A protein surface built from helices and strands poses a mixed chemical problem: nonpolar side chains, hydroxyls, acids and exposed backbone lie close together, and a binder must accommodate them all with a few loops. The target here was the ribosomal processing cysteine protease Prp from Eubacteriaceae, and the binder was a nanobody of 114 residues. All structures and binding outcomes below were predicted by computer, and none was measured.

Target sequence: MIQINVWEDEEQKIKKFLVKGHAGYGEEGWDIVCSAVSALTIATLNGLTEYVSIPLDIEIEDGYVYCAITTKMSKLQTIQSQAILQTMKLAFENIVDEYGEYVKMDKMKI

Starting nanobody: QVQLVESGGGLVQVGGSLRLSCVVSGSISSMLLIGWYRQAPGKRREMVADIFFLGAINYAGSVKGRFTISRDNAKKTSYLQMNNVKPEDTGVYYCRLINPRAYWGQGTQVTVSS

Modelled complex:
Amino acid sequence: MIQINVWEDEEQKIKKFLVKGHAGYGEEGWDIVCSAVSALTIATLNGLTEYVSIPLDIEIEDGYVYCAITTKMSKLQTIQSQAILQTMKLAFENIVDEYGEYVKMDKMKI
Amino acid sequence: QVQLVESGGGLVQVGGSLRLSCVVSGSISSMLLIGWYRQAPGKRREMVADIFFLGAINYAGSVKGRFTISRDNAKKTSYLQMNNVKPEDTGVYYCRLINPRAYWGQGTQVTVSS
């Protein structure tokens, strides 16, 4: 089971997210979902760090990625980061809709 | 500074086995995606295998069933177990890390002889 947590502020801006899970146990649907979630997570981190160029609080361990924006951002950086993060969230929602036996997403308030 | 160092390359006979290692050192604590690429003389570099932080593994069709990729996150190391090697497996094998920026190793030569 992959668990995705997204933390939103009162303006529904994403400030933190967590992706965690164990390696699949040989089921075909697991490999597809695991690859899709992994690739989206990596693309999001790359866009935030390399394109928007904002410092992030990132924790990466086996089967675990945590990312938080804890620094103040410019107006432009806020727009850019939210476009990337909201794209990630929308994609995760679609994956959960199709593969709800393998992945779950919880939205949380800060 | 991040470095990727491959080892374990060398000469192997057709049908034999070889195990490659890639050690990641420097200011990186873990590996989002680590994998292996190879380049034969006169050919483009091609993907061989990779493994994501959630455990999904991908293989090139030409090596599926013969090669096995694994990772040891505590040692920041990836392994490529090459079994039943063929002459077409000859080439320079490169380790690639994405975290989230891409990094490449220097390569290790694998030569399959009859």

Residues are numbered sequentially along each chain, with no antibody numbering scheme. At the start, the binder's CDR1 lay against target I42 and I60, CDR2 reached between the helix carrying target S38 and the neighbouring strands, and CDR3 met target L45, N46 and E50. Each trial made one replacement in the working design, the best binder found up to that point.

The first trial, P100N in CDR3, gave a large predicted loss of affinity. The binder's proline had rested against target L45 and N46, and with asparagine no reliable binding pose emerged. Proline offers both a nonpolar ring and a constrained backbone, and losing either could have been responsible.

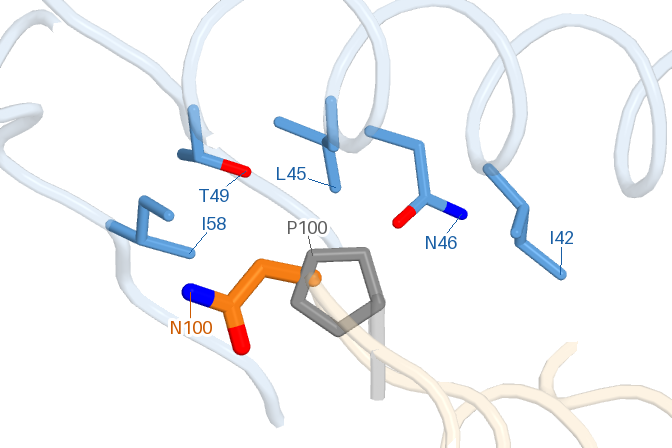
P100N near target L45, N46 and T49, with the old side chain gray, the new one orange and target residues blue. The close-ups each come from a single predicted structure, whose polar contacts are dashed; a bond that most other predictions lack is treated as absent in the text.

When I98Q was introduced into CDR3, predicted binding improved. Isoleucine had only grazed target I42, whereas glutamine settled against it, and binder F52 gained contact with target A39. Glutamine is polar at its tip, but its longer, flexible stem probably reached I42 more easily. I98Q entered the working design.

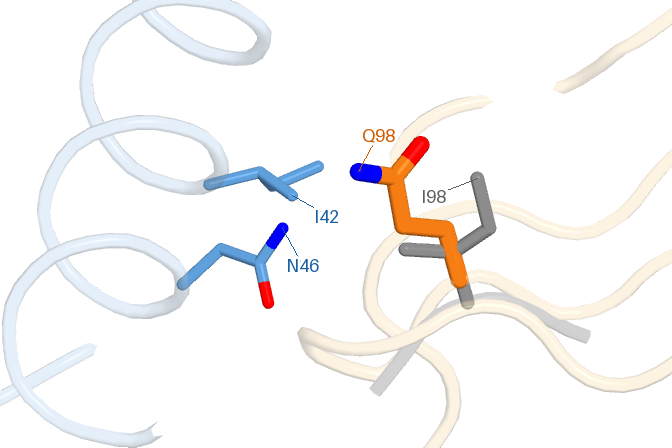
I98Q with target I42 and N46.

F52Y, in CDR2, brought no real departure from the working design in computed affinity. Tyrosine touched the same helical target residues as phenylalanine, namely S35, S38, A39 and I42. The added hydroxyl found no hydrogen-bond partner on the target and appeared merely tolerated, so phenylalanine stayed.

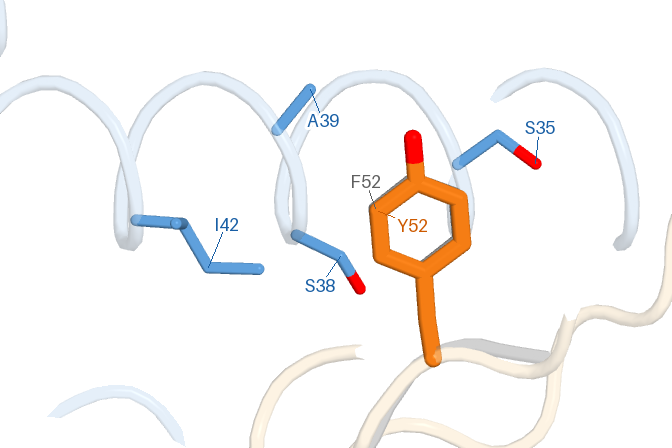
F52Y with target S35, S38, A39 and I42.

The CDR1 variant S30T had lower predicted affinity than the working design. Threonine lay against target I60 and E61 just as serine had, and binder L54 even gained contact with target V19. The contacts did not explain the decline, although a branched side chain may have been awkward here.

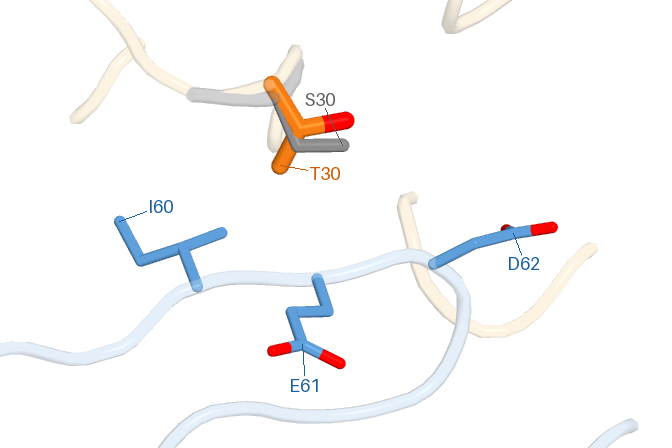
S30T with target I60, E61 and D62.

In the L54R variant, the modelled interaction was weakened. This CDR2 leucine had nestled among target I2, K20, C34, V37 and G63. With arginine the binder adopted a different pose, forming a salt bridge to target E59 and a backbone hydrogen bond with E61. Those new bonds apparently could not repay the loss of a largely nonpolar seat.

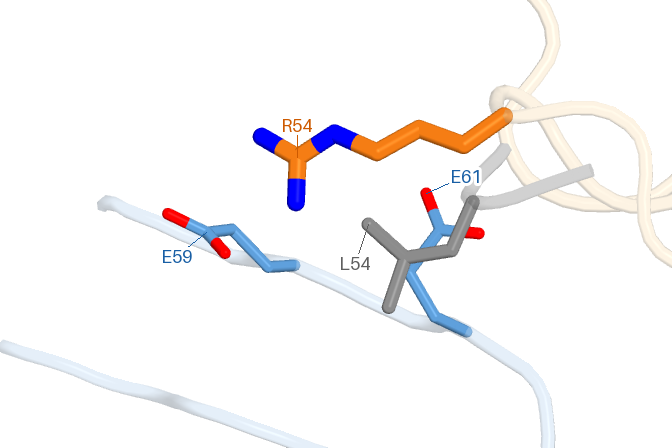
L54R with target E59 and E61, the old binder laid onto the new pose.

With L54A, predicted affinity worsened. Alanine only brushed the surrounding target residues, including G21, C34 and G63. Elsewhere, binder S29, S30 and N73 lost contacts with target I60, E61 and D62, respectively. A methyl group seemed too small to fill the space and steady the neighbouring loops.

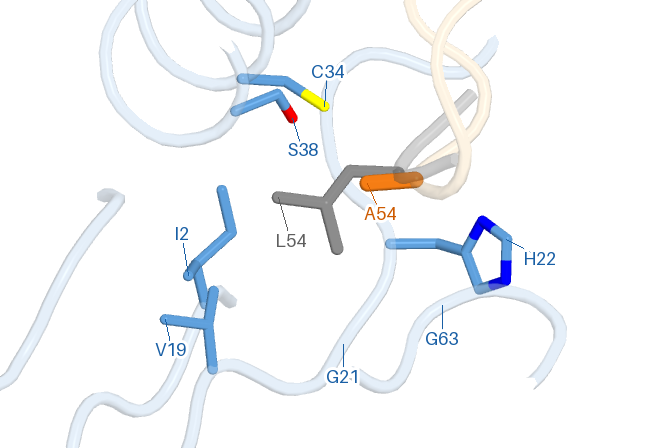
L54A with target G21, C34, S38 and G63.

For S29N in CDR1, the predicted outcome was a loss of affinity. Serine had made a hydrogen bond to the backbone of target I60, while asparagine held no stable contact. Both side chains can hydrogen-bond, but the longer amide probably put its polar atoms in the wrong place.

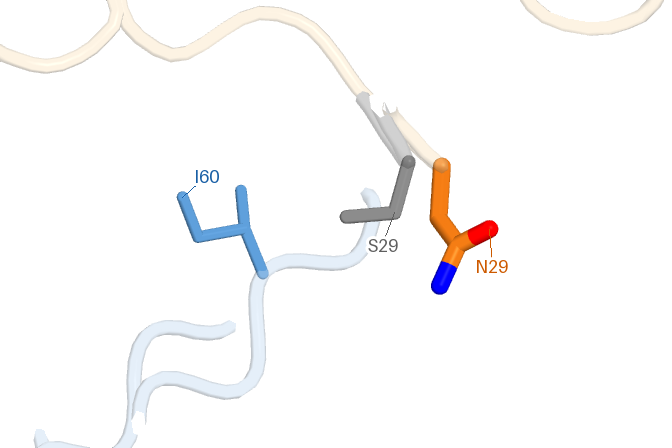
S29N with target I60.

When R101H was introduced into CDR3, predicted binding stayed about the same. Arginine had leaned on target E50; histidine kept that contact and added a hydrogen bond, while binder P100 gained a backbone hydrogen bond to target N46. Extra bonds need not add affinity, perhaps because exposed polar groups already bond well to water. Arginine was retained.

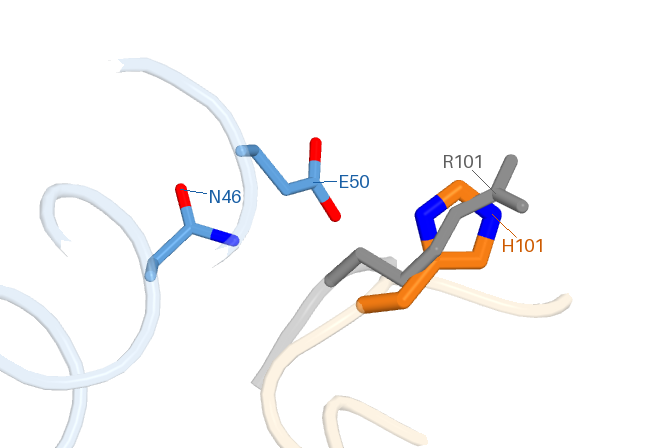
R101H with target N46 and E50.

F53T, in CDR2, marked a decline from the working design in computed affinity. The ring had spanned target V19, S38, T41, G63, Y64 and V65. Threonine kept the backbone-to-backbone hydrogen bond with G63 and added a bond to the backbone of target E61, but gave up that broad packing. Neighbouring contacts shifted too, evidently without making up for the ring.

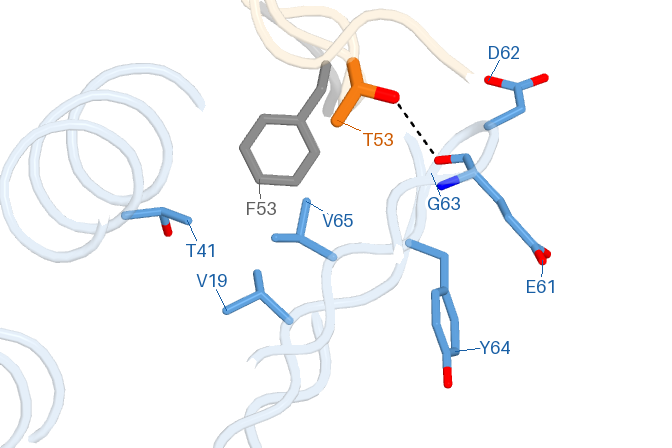
F53T with target V19, T41, E61, G63, Y64 and V65.

The F52S variant had higher predicted affinity than the working design. Serine traded the ring's contacts along the target helix for a hydrogen bond to target S38. Binder L32, L33 and P100 gained contacts with target L45, I42 and T49, respectively, although binder F53 and L54 lost some of theirs. Removing bulk may have let CDR1 and CDR3 settle closer, which the equally bulky tyrosine would not have allowed. F52S joined I98Q in the working design.

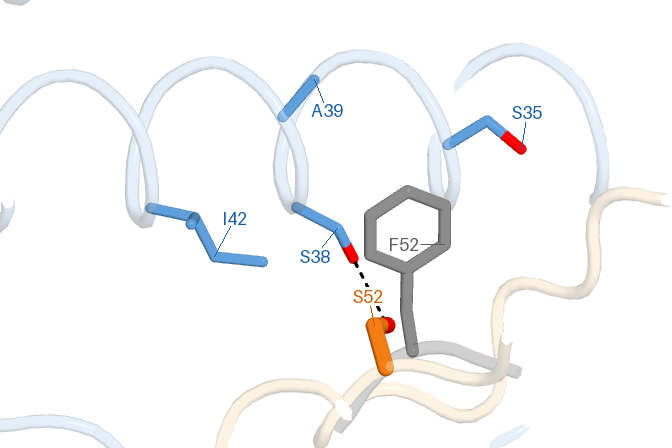
F52S with target S35, S38, A39 and I42.

In the L54E variant, the predicted interaction was greatly weakened. Leucine had by now been sitting against target G21, V37 and G63, and glutamate yielded no dependable pose. Placing a carboxylate there would probably strip it of water without supplying an opposite charge.

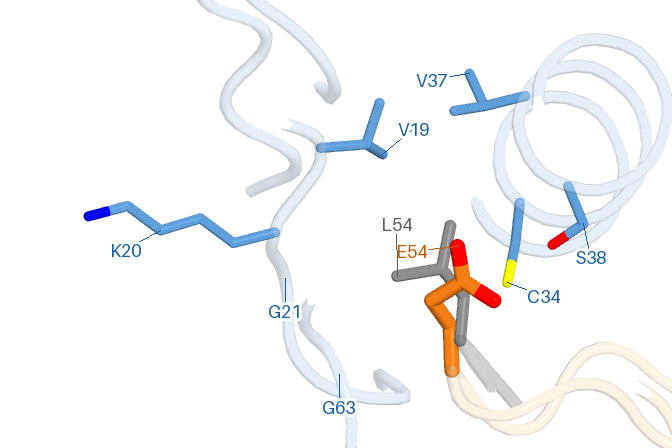
L54E laid onto the earlier design's pose, with target G21, C34, V37 and G63.

With L32K in CDR1, computed affinity worsened sharply. Leucine had touched three aliphatic target residues, I42, L45 and I60, whereas the lysine variant could not be placed with confidence. That greasy patch presumably had nothing to offer a charged amino group.

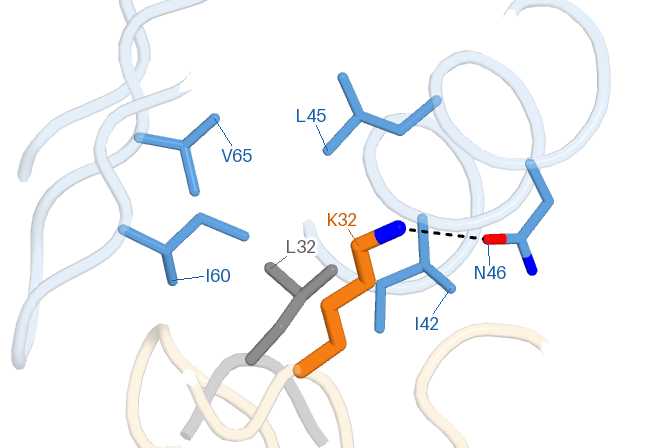
L32K with target I42, L45, I60 and V65.

For L32Y, the predicted outcome was a large loss of affinity. Tyrosine kept leucine's three partners, added target T41 and V65, and hydrogen-bonded to the backbone of T41 and I42. However, binder Q98 exchanged its contact with I42 for a bond to target N46, and binder P100 lost target L45 and T49. The larger ring seemed to gain its contacts at the expense of CDR3.

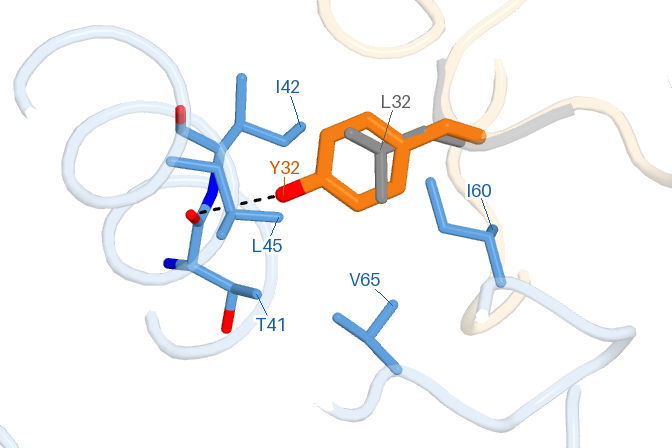
L32Y with target T41, I42, L45, I60 and V65.

When L54T was introduced, predicted binding weakened. Threonine formed a backbone-to-backbone hydrogen bond with target A23 and another hydrogen bond with target S38, but lost leucine's snug contact with G21, V37 and G63. Nonpolar filling appeared to be worth more here than polar bonds.

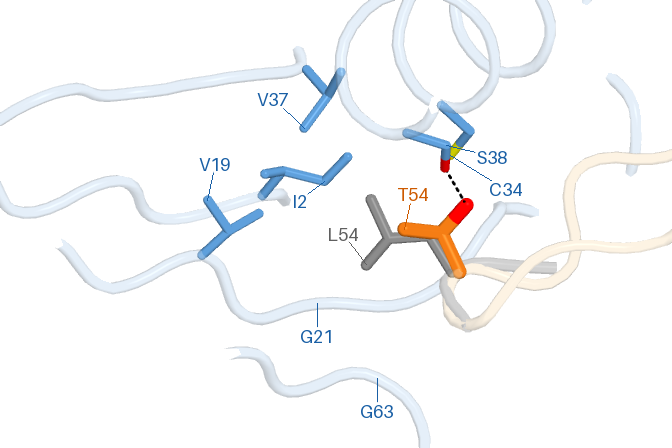
L54T with target G21, V37, S38 and G63.

L54D brought a steep decline from the working design in computed affinity. Leucine's contacts with target G21, V37 and G63 gave way to no trustworthy pose. Aspartate resembles leucine in branching, so its charge was the likely difficulty, as with glutamate.

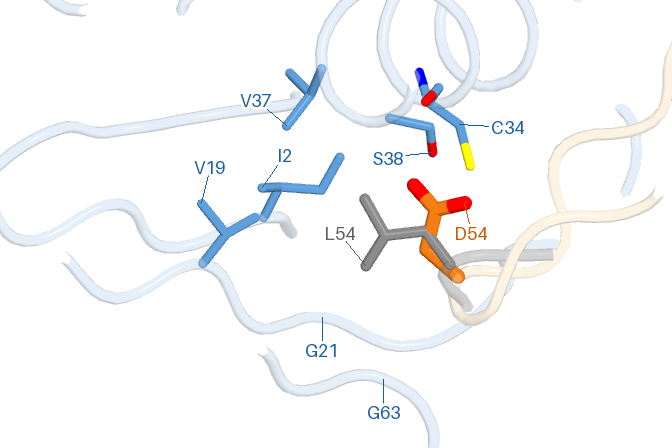
L54D laid onto the earlier design's pose, with target G21, C34, V37 and G63.

The S30G variant had higher predicted affinity than the working design. Serine had been touching target I60 and E61 and hydrogen-bonding to D62. Glycine only skimmed I60, and binder F53 lost its packing against target G63, so the contacts did not account for the gain. Together with the threonine result, it suggested that CDR1 benefited from less bulk or more backbone freedom here. S30G was carried forward.

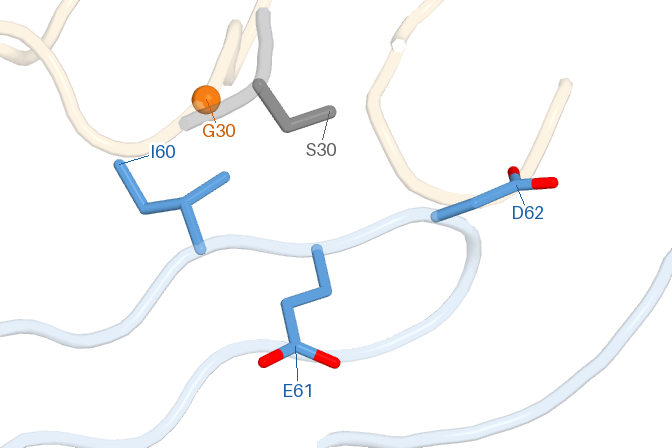
S30G with target I60, E61 and D62.

In the L54I variant, the modelled interaction was weakened. Isoleucine kept target G21 and G63, reached C34 and formed a backbone-to-backbone hydrogen bond with A23, but lost V37. Since the two side chains are isomers, shape was the probable cause: branching next to the backbone may fit this hollow less well.

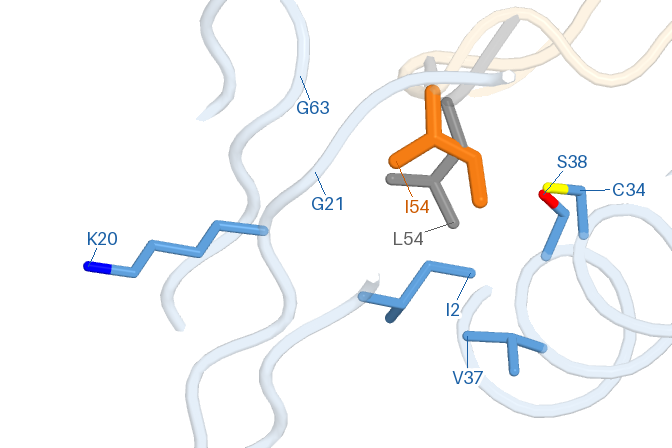
L54I with target G21, C34, V37 and G63.

With F53L, predicted affinity worsened severely. Phenylalanine had lain against target V19, T41, Y64 and V65, while leucine produced no credible pose. As with threonine, the loss of a broad, flat ring probably mattered, though the contacts could not say why leucine cost more.

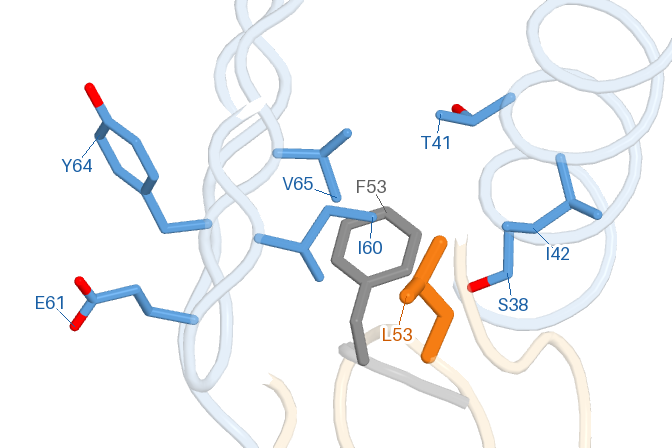
F53L with target T41, Y64 and V65.

The best design overall was S30G+F52S+I98Q. Its predicted binding was far better than that of the starting nanobody, and its interface was modelled with confidence.

Final nanobody: QVQLVESGGGLVQVGGSLRLSCVVSGSISGMLLIGWYRQAPGKRREMVADISFLGAINYAGSVKGRFTISRDNAKKTSYLQMNNVKPEDTGVYYCRLQNPRAYWGQGTQVTVSS

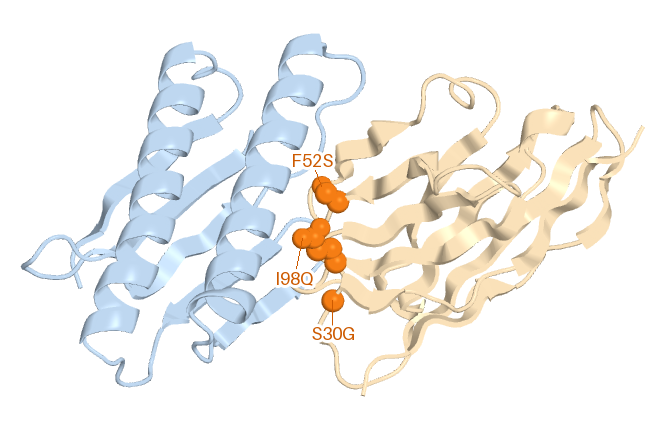
The whole final complex, with the target pale blue, the binder pale orange and the side chains that differ from the start as orange spheres.

For this target, the predictions favor a closely fitted nonpolar core. Binder position 53 did best with phenylalanine, covering target V19, T41, Y64 and V65 while its backbone bonded to G63. Position 54 preferred leucine against target G21, V37 and G63 over every alternative tried. Leucine at 32 suited the patch of target I42, L45 and I60, and proline at 100 suited target L45, N46 and T49.

Around that core, the predictions favor glycine at binder position 30, a small serine at 52 bonding to target S38, and glutamine at 98 reaching target I42. Serine was preferable to asparagine at 29, while either arginine or histidine served at 101 beside target E50. The changes to avoid, by these calculations, are charge at 32 or 54, a bulky ring at 32, threonine at 30, asparagine at 100, loss of the ring at 53, and any exchange of leucine's fit at 54 for hydrogen bonds.